Shaping a minibinder against an SsgA family protein

A tryptophan on a helix near the end of the chain was the landmark of this site, with a row of hydrophobic residues following it and an open strand edge nearby. The target was an SsgA family sporulation and cell division regulator from Streptomycetaceae, and the binder had 89 residues. Plausible as they may look, all the structures and binding effects here were computed, and none was measured.

The target sequence: MDLITARTTMQLRTGVDTVVPVTAECSYSTADPFAVRCQFPGERDSVDWVFGRDLLARGLTAGCGDGDVHIAPADRQNVYIAVAGPNGVALLVASVSDLVDFLTRSYALVPKGTEGAHIDWDACIDRLLASPS

The starting binder: NEELSDNIMDYLKEILGDNYKEKLYAKALKAFSEELKQYDNIEDYEKRFKDLREGKAEPTEEEREELRKALEEEMKKFSENNSIVRRRR

In silico complex, binder last:
Amino acid sequence: MDLITARTTMQLRTGVDTVVPVTAECSYSTADPFAVRCQFPGERDSVDWVFGRDLLARGLTAGCGDGDVHIAPADRQNVYIAVAGPNGVALLVASVSDLVDFLTRSYALVPKGTEGAHIDWDACIDRLLASPS
Amino acid sequence: NEELSDNIMDYLKEILGDNYKEKLYAKALKAFSEELKQYDNIEDYEKRFKDLREGKAEPTEEEREELRKALEEEMKKFSENNSIVRRRR
């Protein structure tokens, strides 16, 4: 199992003129090769976002997303990540260069199209076919 | 190994909903039945699919391969289109 980590500061918009910096700890593991995790630690709880790796990569260059999550370039240096929830939209502004560097490392480790080689598909099928508990 | 399987089930549920097992079986079955239409007893095939869904029978290697293809297709869709937000307390 190989693991890539990166720490990047994002700006969480909390009001018309207010932003709060939050530190995201992003990780990619060959043990879960289709996904990227970004964790936001907090005092009471933490938020764990699991992105499809290709979704995040596409969002850095073109607007993308469906339903509750949208990712789109804001300018040359920044990307918007918007998540709709029951209390409205949470908006984060993230560094393009930090996310590009992180994703580039992930694709060097596991090239697109080779993710399946890291998955024990027989174990997944056995889990899928197990009787409901 | 079990942790990865749990993550994959979560990703399938995100794409396909609560009835993801049934939907995945239907995708694999459709591919398999179109290949076999001209040679198989359709009544036995329908009973076979029901038994697999209910866990009363083991899949063949050919059925496992079609399930694997359907699983991998759904994981590629997750990678391209989906995200999950989880709170930990």
């Amino acid at each position: 199992m190989d693991l890539i980590t990166a720490r990047t500061t994002m700006q969480l918009r909390t009001g018309v003129d207010t932003v709060v910096p939050v530190t995201a700890e992003c990780s990619y593991s060959t043990a879960d090769p289709f996904a990227v995790r970004c964790q936001f630690p907090g005092e009471r709880d933490s938020v764990d976002w699991v992105f499809g790796r290709d979704l995040l990569a596409r969002g850095l260059t073109a607007g993308c997303g469906d339903g509750d999550v949208h990712i789109a370039p804001a300018d040359r240096q920044n990307v918007y990540i918007a998540v709709a929830g029951p209390n409205g939209v949470a908006l984060l502004v993230a560094s393009v260069s930090d996310l590009v560097d992180f994703l580039t490392r992930s694709y060097a480790l596991v090239p697109k199209g080779t993710e399946g080689a890291h998955i024990d598909w027989d174990a997944c099928i056995d889990r899928l076919l197990a009787s409901p508990s | 190994n079990e942790e990865l399987s749990d993550n994959i089930m979560d990703y399938l549920k995100e794409i396909l909903g609560d009835n993801y097992k049934e939907k995945l079986y239907a995708k694999a079955l459709k591919a398999f039945s179109e290949e076999l239409k001209q040679y198989d007893n359709i009544e036995d095939y329908e009973k076979r699919f029901k038994d697999l869904r209910e866990g009363k029978a083991e899949p063949t290697e050919e059925e496992r391969e079609e399930l694997r293809k359907a699983l991998e297709e759904e994981m590629k869709k997750f990678s391209e289109n989906n995200s999950i937000v989880r709170r930990r307390r």

The binder's first and fourth helices met the target helix carrying W121, C124, I125 and L128, while its closing strand paired with the target strand around V50. Mutations always refer to the binder, and each design was built on the best one so far, the parent.

Against the parent, S83N likely tied on predicted binding. Serine on the binder's strand lay against the target's F51 and V69, and the somewhat larger asparagine did the same, with no new partner for its amide. The parent stayed.

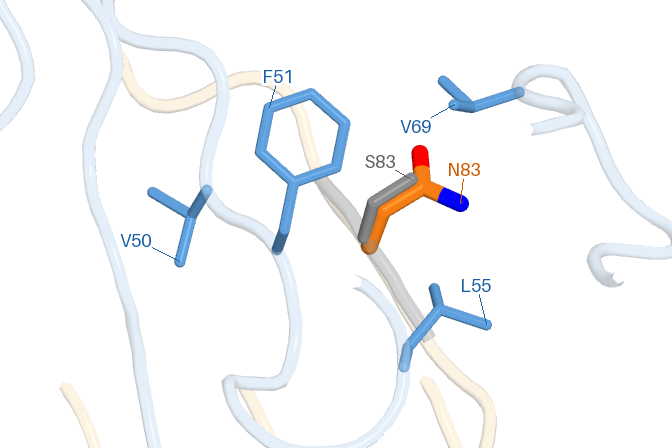
S83N with target V50, F51, L55 and V69, the old side chain in gray, the new one in orange and target residues in blue. These views use one predicted model apiece and draw its polar contacts as dashes; a bond that most other predictions lack is treated as absent in the text.

The S5P/R86K design was predicted to bind more tightly, and it became the parent. Proline, which often suits the first turn of a helix, kept serine's contact with the target's R127 and added A123. K86 preserved the strand's backbone bonding to target D48, along with the like charge near R37. The binder's K21 also gained hydrogen bonds to the target backbone at L129 and S131. Neither mutation could be credited alone.

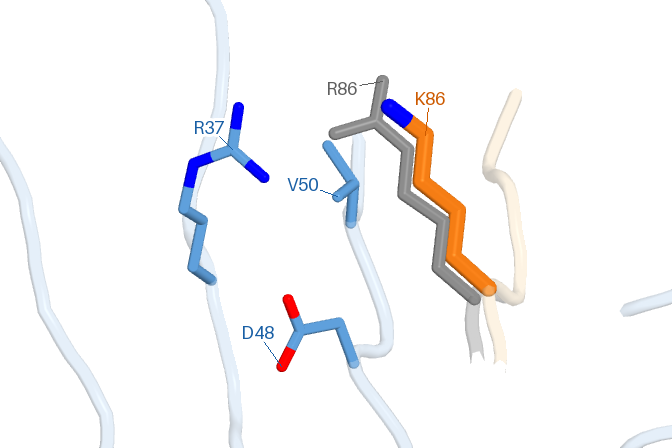
R86K with target R37, D48 and V50.

For L67F/R89A, the model expected binding to fall, so both were dropped. In the fourth helix, phenylalanine simply took over leucine's contact with target I125. At the binder's tip, alanine gave up arginine's salt bridge to target D45. Extra bulk had found no new partner and a charge pair was gone, though either mutation could have been responsible.

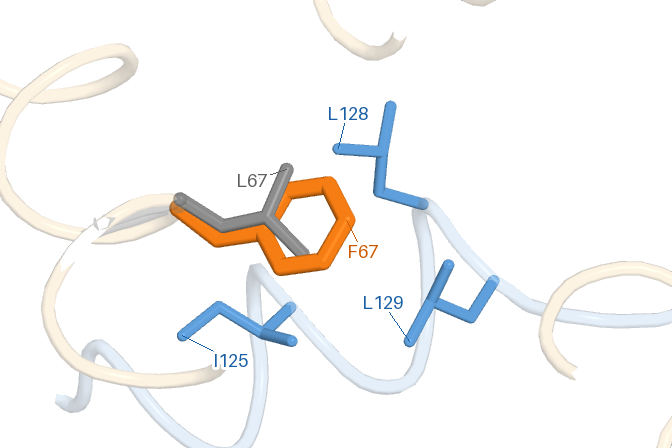
L67F with target I125, L128 and L129.

Given Y11H/F78M/R88L, the binder was predicted to bind worse, and the parent stood. In the first helix, histidine kept tyrosine's hydrogen bond to target D32 but no longer reached A35 or V50. Methionine at 78 left the target's V50 and G52 for F34, and leucine in the tail lost R88's salt bridge to D48 and backbone bond to S46. The hold on the target's sheet seemed to have loosened in several places.

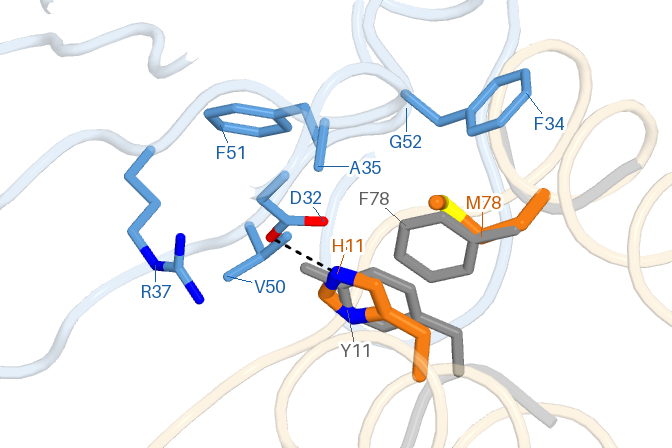
Y11H/F78M with target D32, F34, A35, V50 and G52.

Y11F on its own likely lost to the parent on predicted binding and was discarded. The ring still rested against the target's A35 and V50, but without a hydroxyl it could not hydrogen bond to D32. The binder's L4 lost touch with D32 as well. This single mutation suggested that tyrosine's polar tip mattered along with its ring.

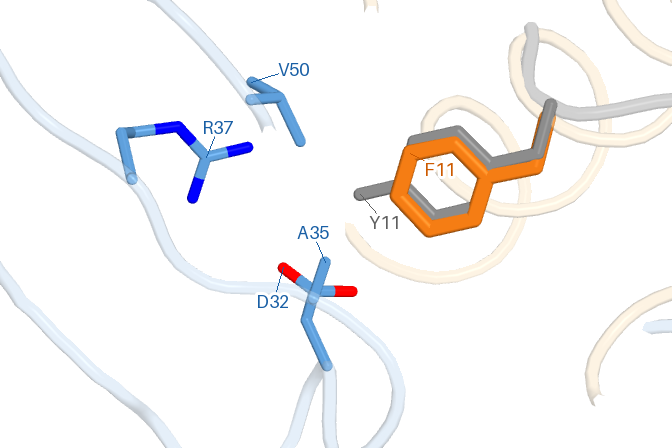
Y11F with target D32, A35, R37 and V50.

The L71F/R89K design was expected to bind about as tightly as the parent, which was kept. Leucine in the fourth helix had touched target W121, and phenylalanine spread across C124, I125 and L128 too. Lysine, despite its charge, did not maintain R89's salt bridge to target D45. A gain may have offset a loss, or neither may have mattered much.

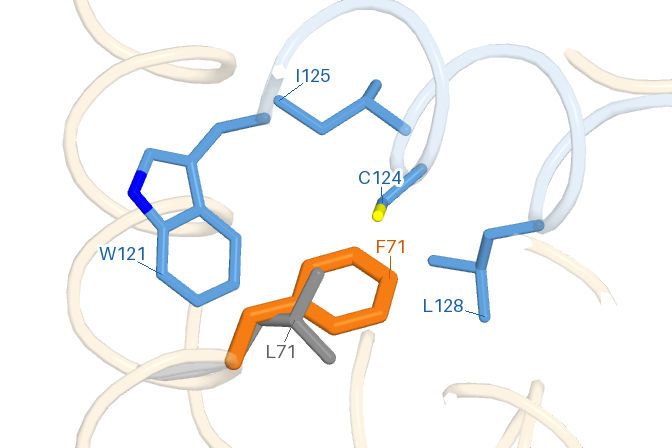
L71F with target W121, C124, I125 and L128.

For L67A/E72A/E80D, all in the fourth helix, the model expected weaker binding, and none was retained. The alanines still touched the target's I125 and W121, respectively. Aspartate kept both the backbone hydrogen bond to target R58 and the like charge near D54. Smaller side chains may have covered less surface, but their contacts offered no clear explanation.

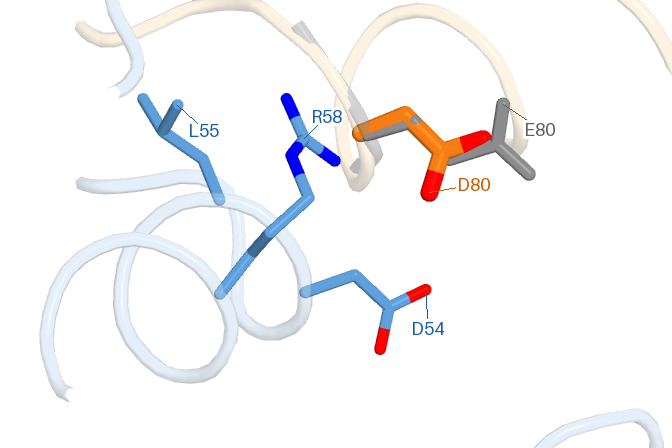
E80D with target D54, L55 and R58.

With M9E/A57I/I84V, the binder would likely bind worse in the model, so the parent stayed. Methionine in the first helix had lain against the target's R127 and L128, whereas glutamate found no lasting partner, even with that arginine close by. Loop position 57 stayed out of the interface, and V84 kept the backbone pairing with target V50 while adding side-chain contact. Putting a charge beside a hydrophobic patch was the most plausible cost.

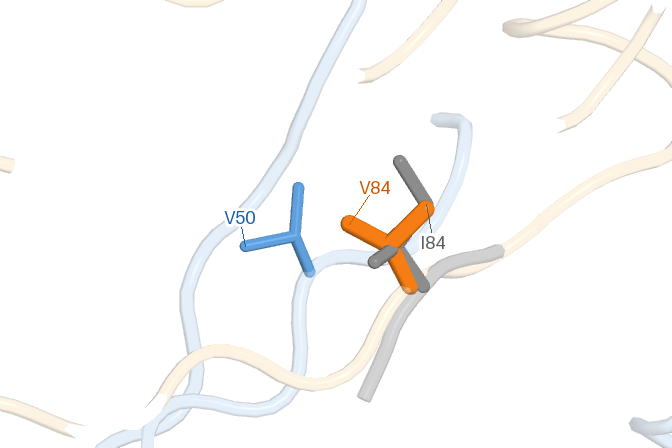
I84V with target V50.

Against the parent, Y11L/E72R/K76E lost heavily on predicted binding and was set aside. Leucine only grazed the target's D32 and V50, giving up tyrosine's hydrogen bond and its contact with A35. The charge reversals in the fourth helix left 72 against target W121 and 76 against F34. Losing both ring and hydroxyl at 11 fitted the earlier designs, although the reversals could have contributed.

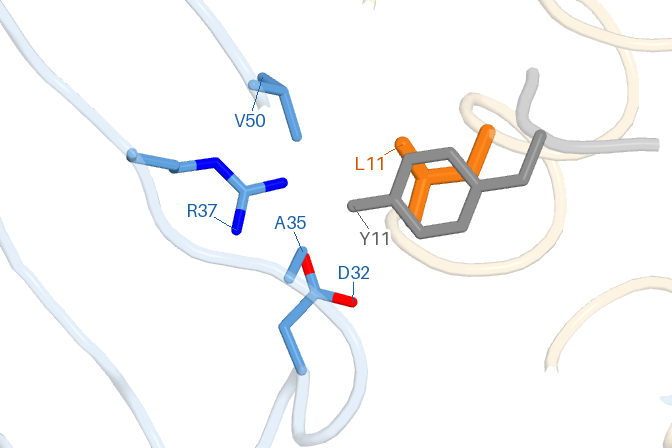
Y11L with target D32, A35, R37 and V50.

The P5E/D6Q/I84L design was predicted to bind about as well as the parent and did not replace it. The salt bridge to target R127 effectively moved from binder position 6 to 5, while glutamine hydrogen bonded to the same arginine. Leucine maintained the strand pairing with target V50 and leaned on its side chain. R127 apparently accepted an acidic partner from either position.

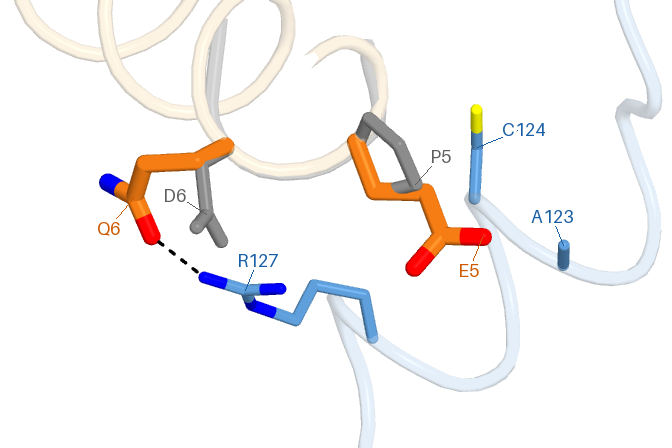
P5E/D6Q with target A123, C124 and R127.

For L67F/F78A/I84V, the model expected binding to fall sharply, and the parent remained. F67 reached target L129 as well as I125, and V84 preserved the strand pairing. Alanine at 78, however, hardly met the target's G52, where phenylalanine had covered both V50 and G52. Glycine leaves room for a ring to lie close to a sheet, so removing that ring was a reasonable suspect, though the other two mutations had also appeared in weaker designs.

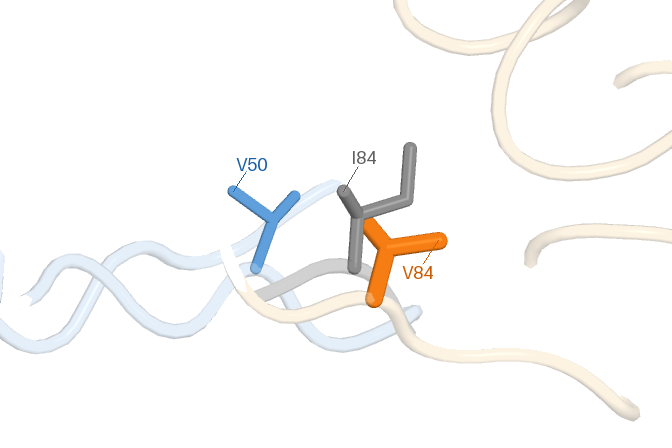
I84V with target V50.

Given L12F/R64S, the binder was expected to bind worse, and neither was kept. L12 in the first helix had only brushed target L128, and phenylalanine made no lasting contact. R64 in the fourth helix had formed salt bridges to the target's D122 and D126 while lying along I125. Serine, short and uncharged, retained only a faint touch on I125, which probably explained much of the decline.

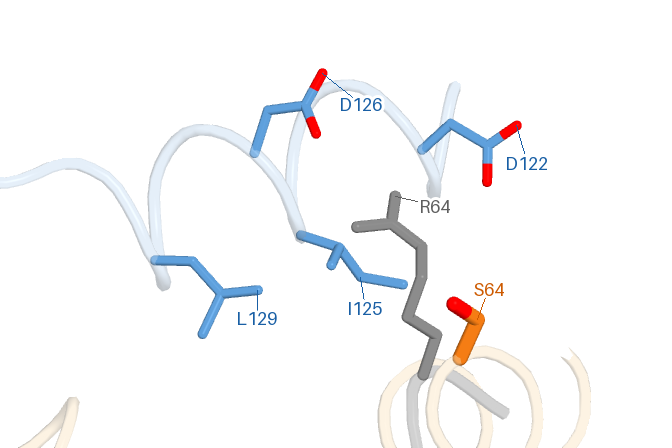
R64S with target D122, I125, D126 and L129.

N7F/L71R/S79Q lost badly to the parent on predicted binding and was abandoned. The model could not place this binder reliably, so its new contacts were unknown. In the parent, N7 hydrogen bonded to target D32, L71 touched W121, and S79 nestled against F34 and D54. A lost polar bond, a charge on a hydrophobic face and crowding at 79 were all possible causes.

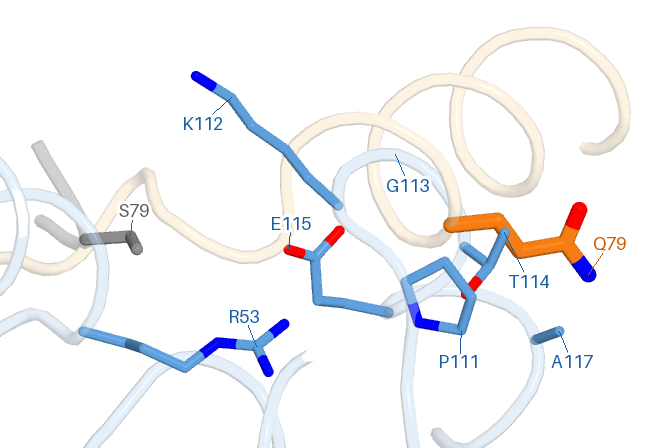
S79Q, with the variant laid onto the parent's pose, and target R53, P111, K112, G113, T114, E115 and A117.

The Y20K/M75K/S79D design was predicted to bind far less tightly, and it too was dropped. Again no trustworthy arrangement of the complex emerged. Y20 had rested on the target's L128, and M75 on F34 and W121, so both lysines brought charge to hydrophobic contacts. Aspartate at 79 would have sat beside the target's own D54, inviting repulsion.

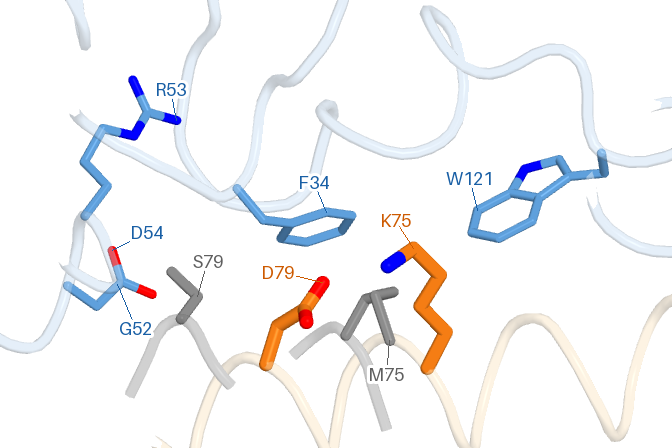
S79D/M75K, with the variant laid onto the parent's pose, and target F34, G52, R53, D54 and W121.

For S83G, the model expected binding to rise, and this design became the parent. Serine had pressed against the target's F51 and V69, while glycine only skimmed them and their neighbors. Nearby, the binder's N81 gained backbone hydrogen bonding with target D66. Since asparagine at 83 had changed little, having no side chain at all may have let this stretch settle more comfortably.

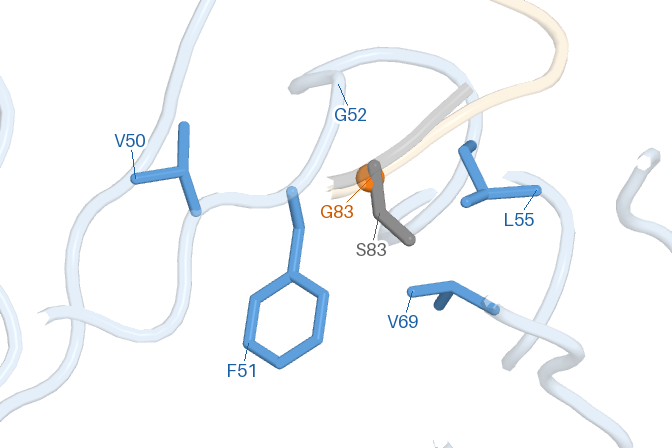
S83G with target V50, F51, G52, L55 and V69.

With I8W/Y11W/E72F, the binder would likely bind much worse in the model, so the glycine parent stayed. W8 added target L128 to its C124 contact, and F72 reached F34 and G116 as well as W121. But W11, though still hydrogen bonded to target D32, left A35 and V50, and the binder's L4 lost D32, I119 and C124. The bulky rings may have pushed the first helix out of position.

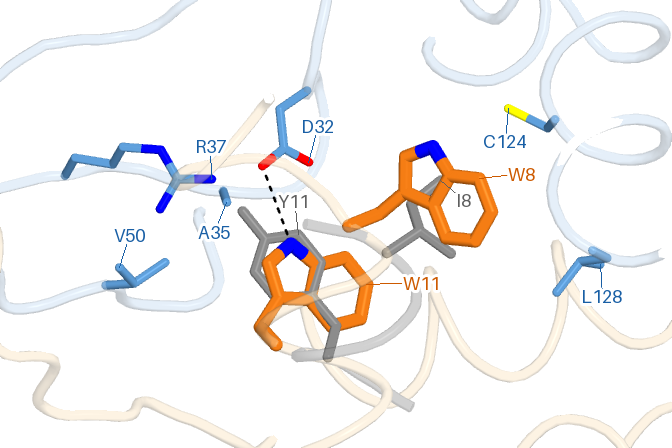
I8W/Y11W with target D32, A35, R37, V50, C124 and L128.

Against the parent, Y25F/N82H/I84Y likely won on predicted binding, and all three were carried forward. F25 in the second helix extended its contact from target L128 to L129, a hydrophobic pair suited to a plain ring. H82 kept the backbone pairing with target G52 but lost asparagine's bond to D66, and Y84 held V50 as isoleucine had. The binder's Y11 also gained a hydrogen bond to target R37. The credit could not be divided.

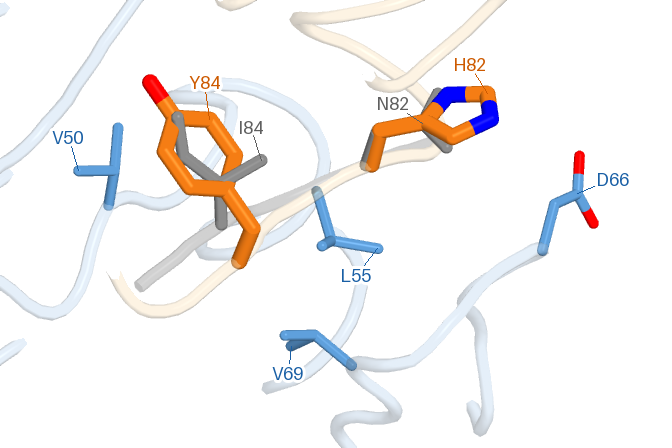
N82H/I84Y with target V50, L55, D66 and V69.

The S79A design was expected to bind about as tightly as the parent, so serine stayed. Alanine lost the hydroxyl's hydrogen bonds to target D54 but kept the contact with F34 and the backbone bonds to D54 and L55. With glutamine and aspartate appearing only in much weaker designs, this suggested that small size mattered more here than the hydroxyl.

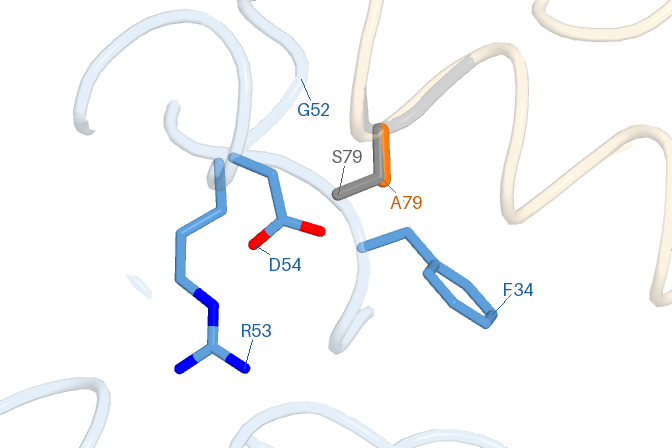
S79A with target F34, G52, R53 and D54.

The best design overall carried S5P/Y25F/N82H/S83G/I84Y/R86K. It was predicted to bind far better than the start, with a confidently modelled interface.

Its sequence: NEELPDNIMDYLKEILGDNYKEKLFAKALKAFSEELKQYDNIEDYEKRFKDLREGKAEPTEEEREELRKALEEEMKKFSENHGYVKRRR

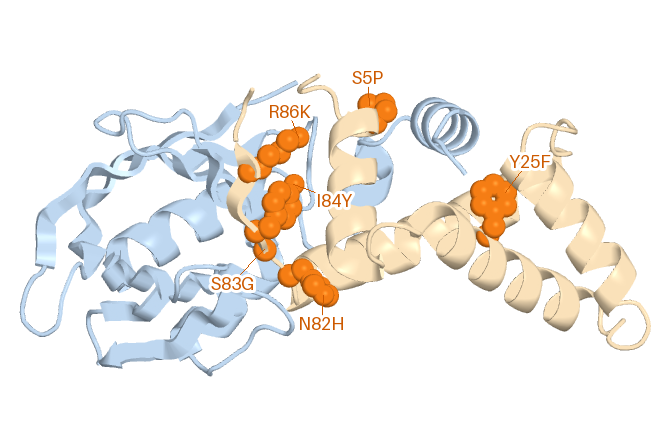
The whole final complex, with the target in pale blue, the binder in pale orange and side chains that differ from the start as orange spheres.

What the predictions favored, then, was a binder that covered the target's helix while pairing with its strand. On the helix side, that meant hydrophobic residues at binder positions 9, 25, 71 and 75, facing the target's L128, L129, W121 and neighboring F34. Around them sat an arginine at 64 for target D122 and D126, and an acid at 5 or 6 for R127. On the sheet side, the predictions favored tyrosine at 11 for target D32, phenylalanine at 78 over G52, a small residue at 79 and glycine at 83, with backbone pairing from 82 through 88 and room for varied side chains at 84. The clearest single-mutation evidence concerned the hydroxyl at 11 and the glycine at 83. The things to avoid, mostly inferred from combined mutations, were replacing Y11, shrinking 64 or 78, crowding the first helix or position 79, and putting charges on the hydrophobic contacts.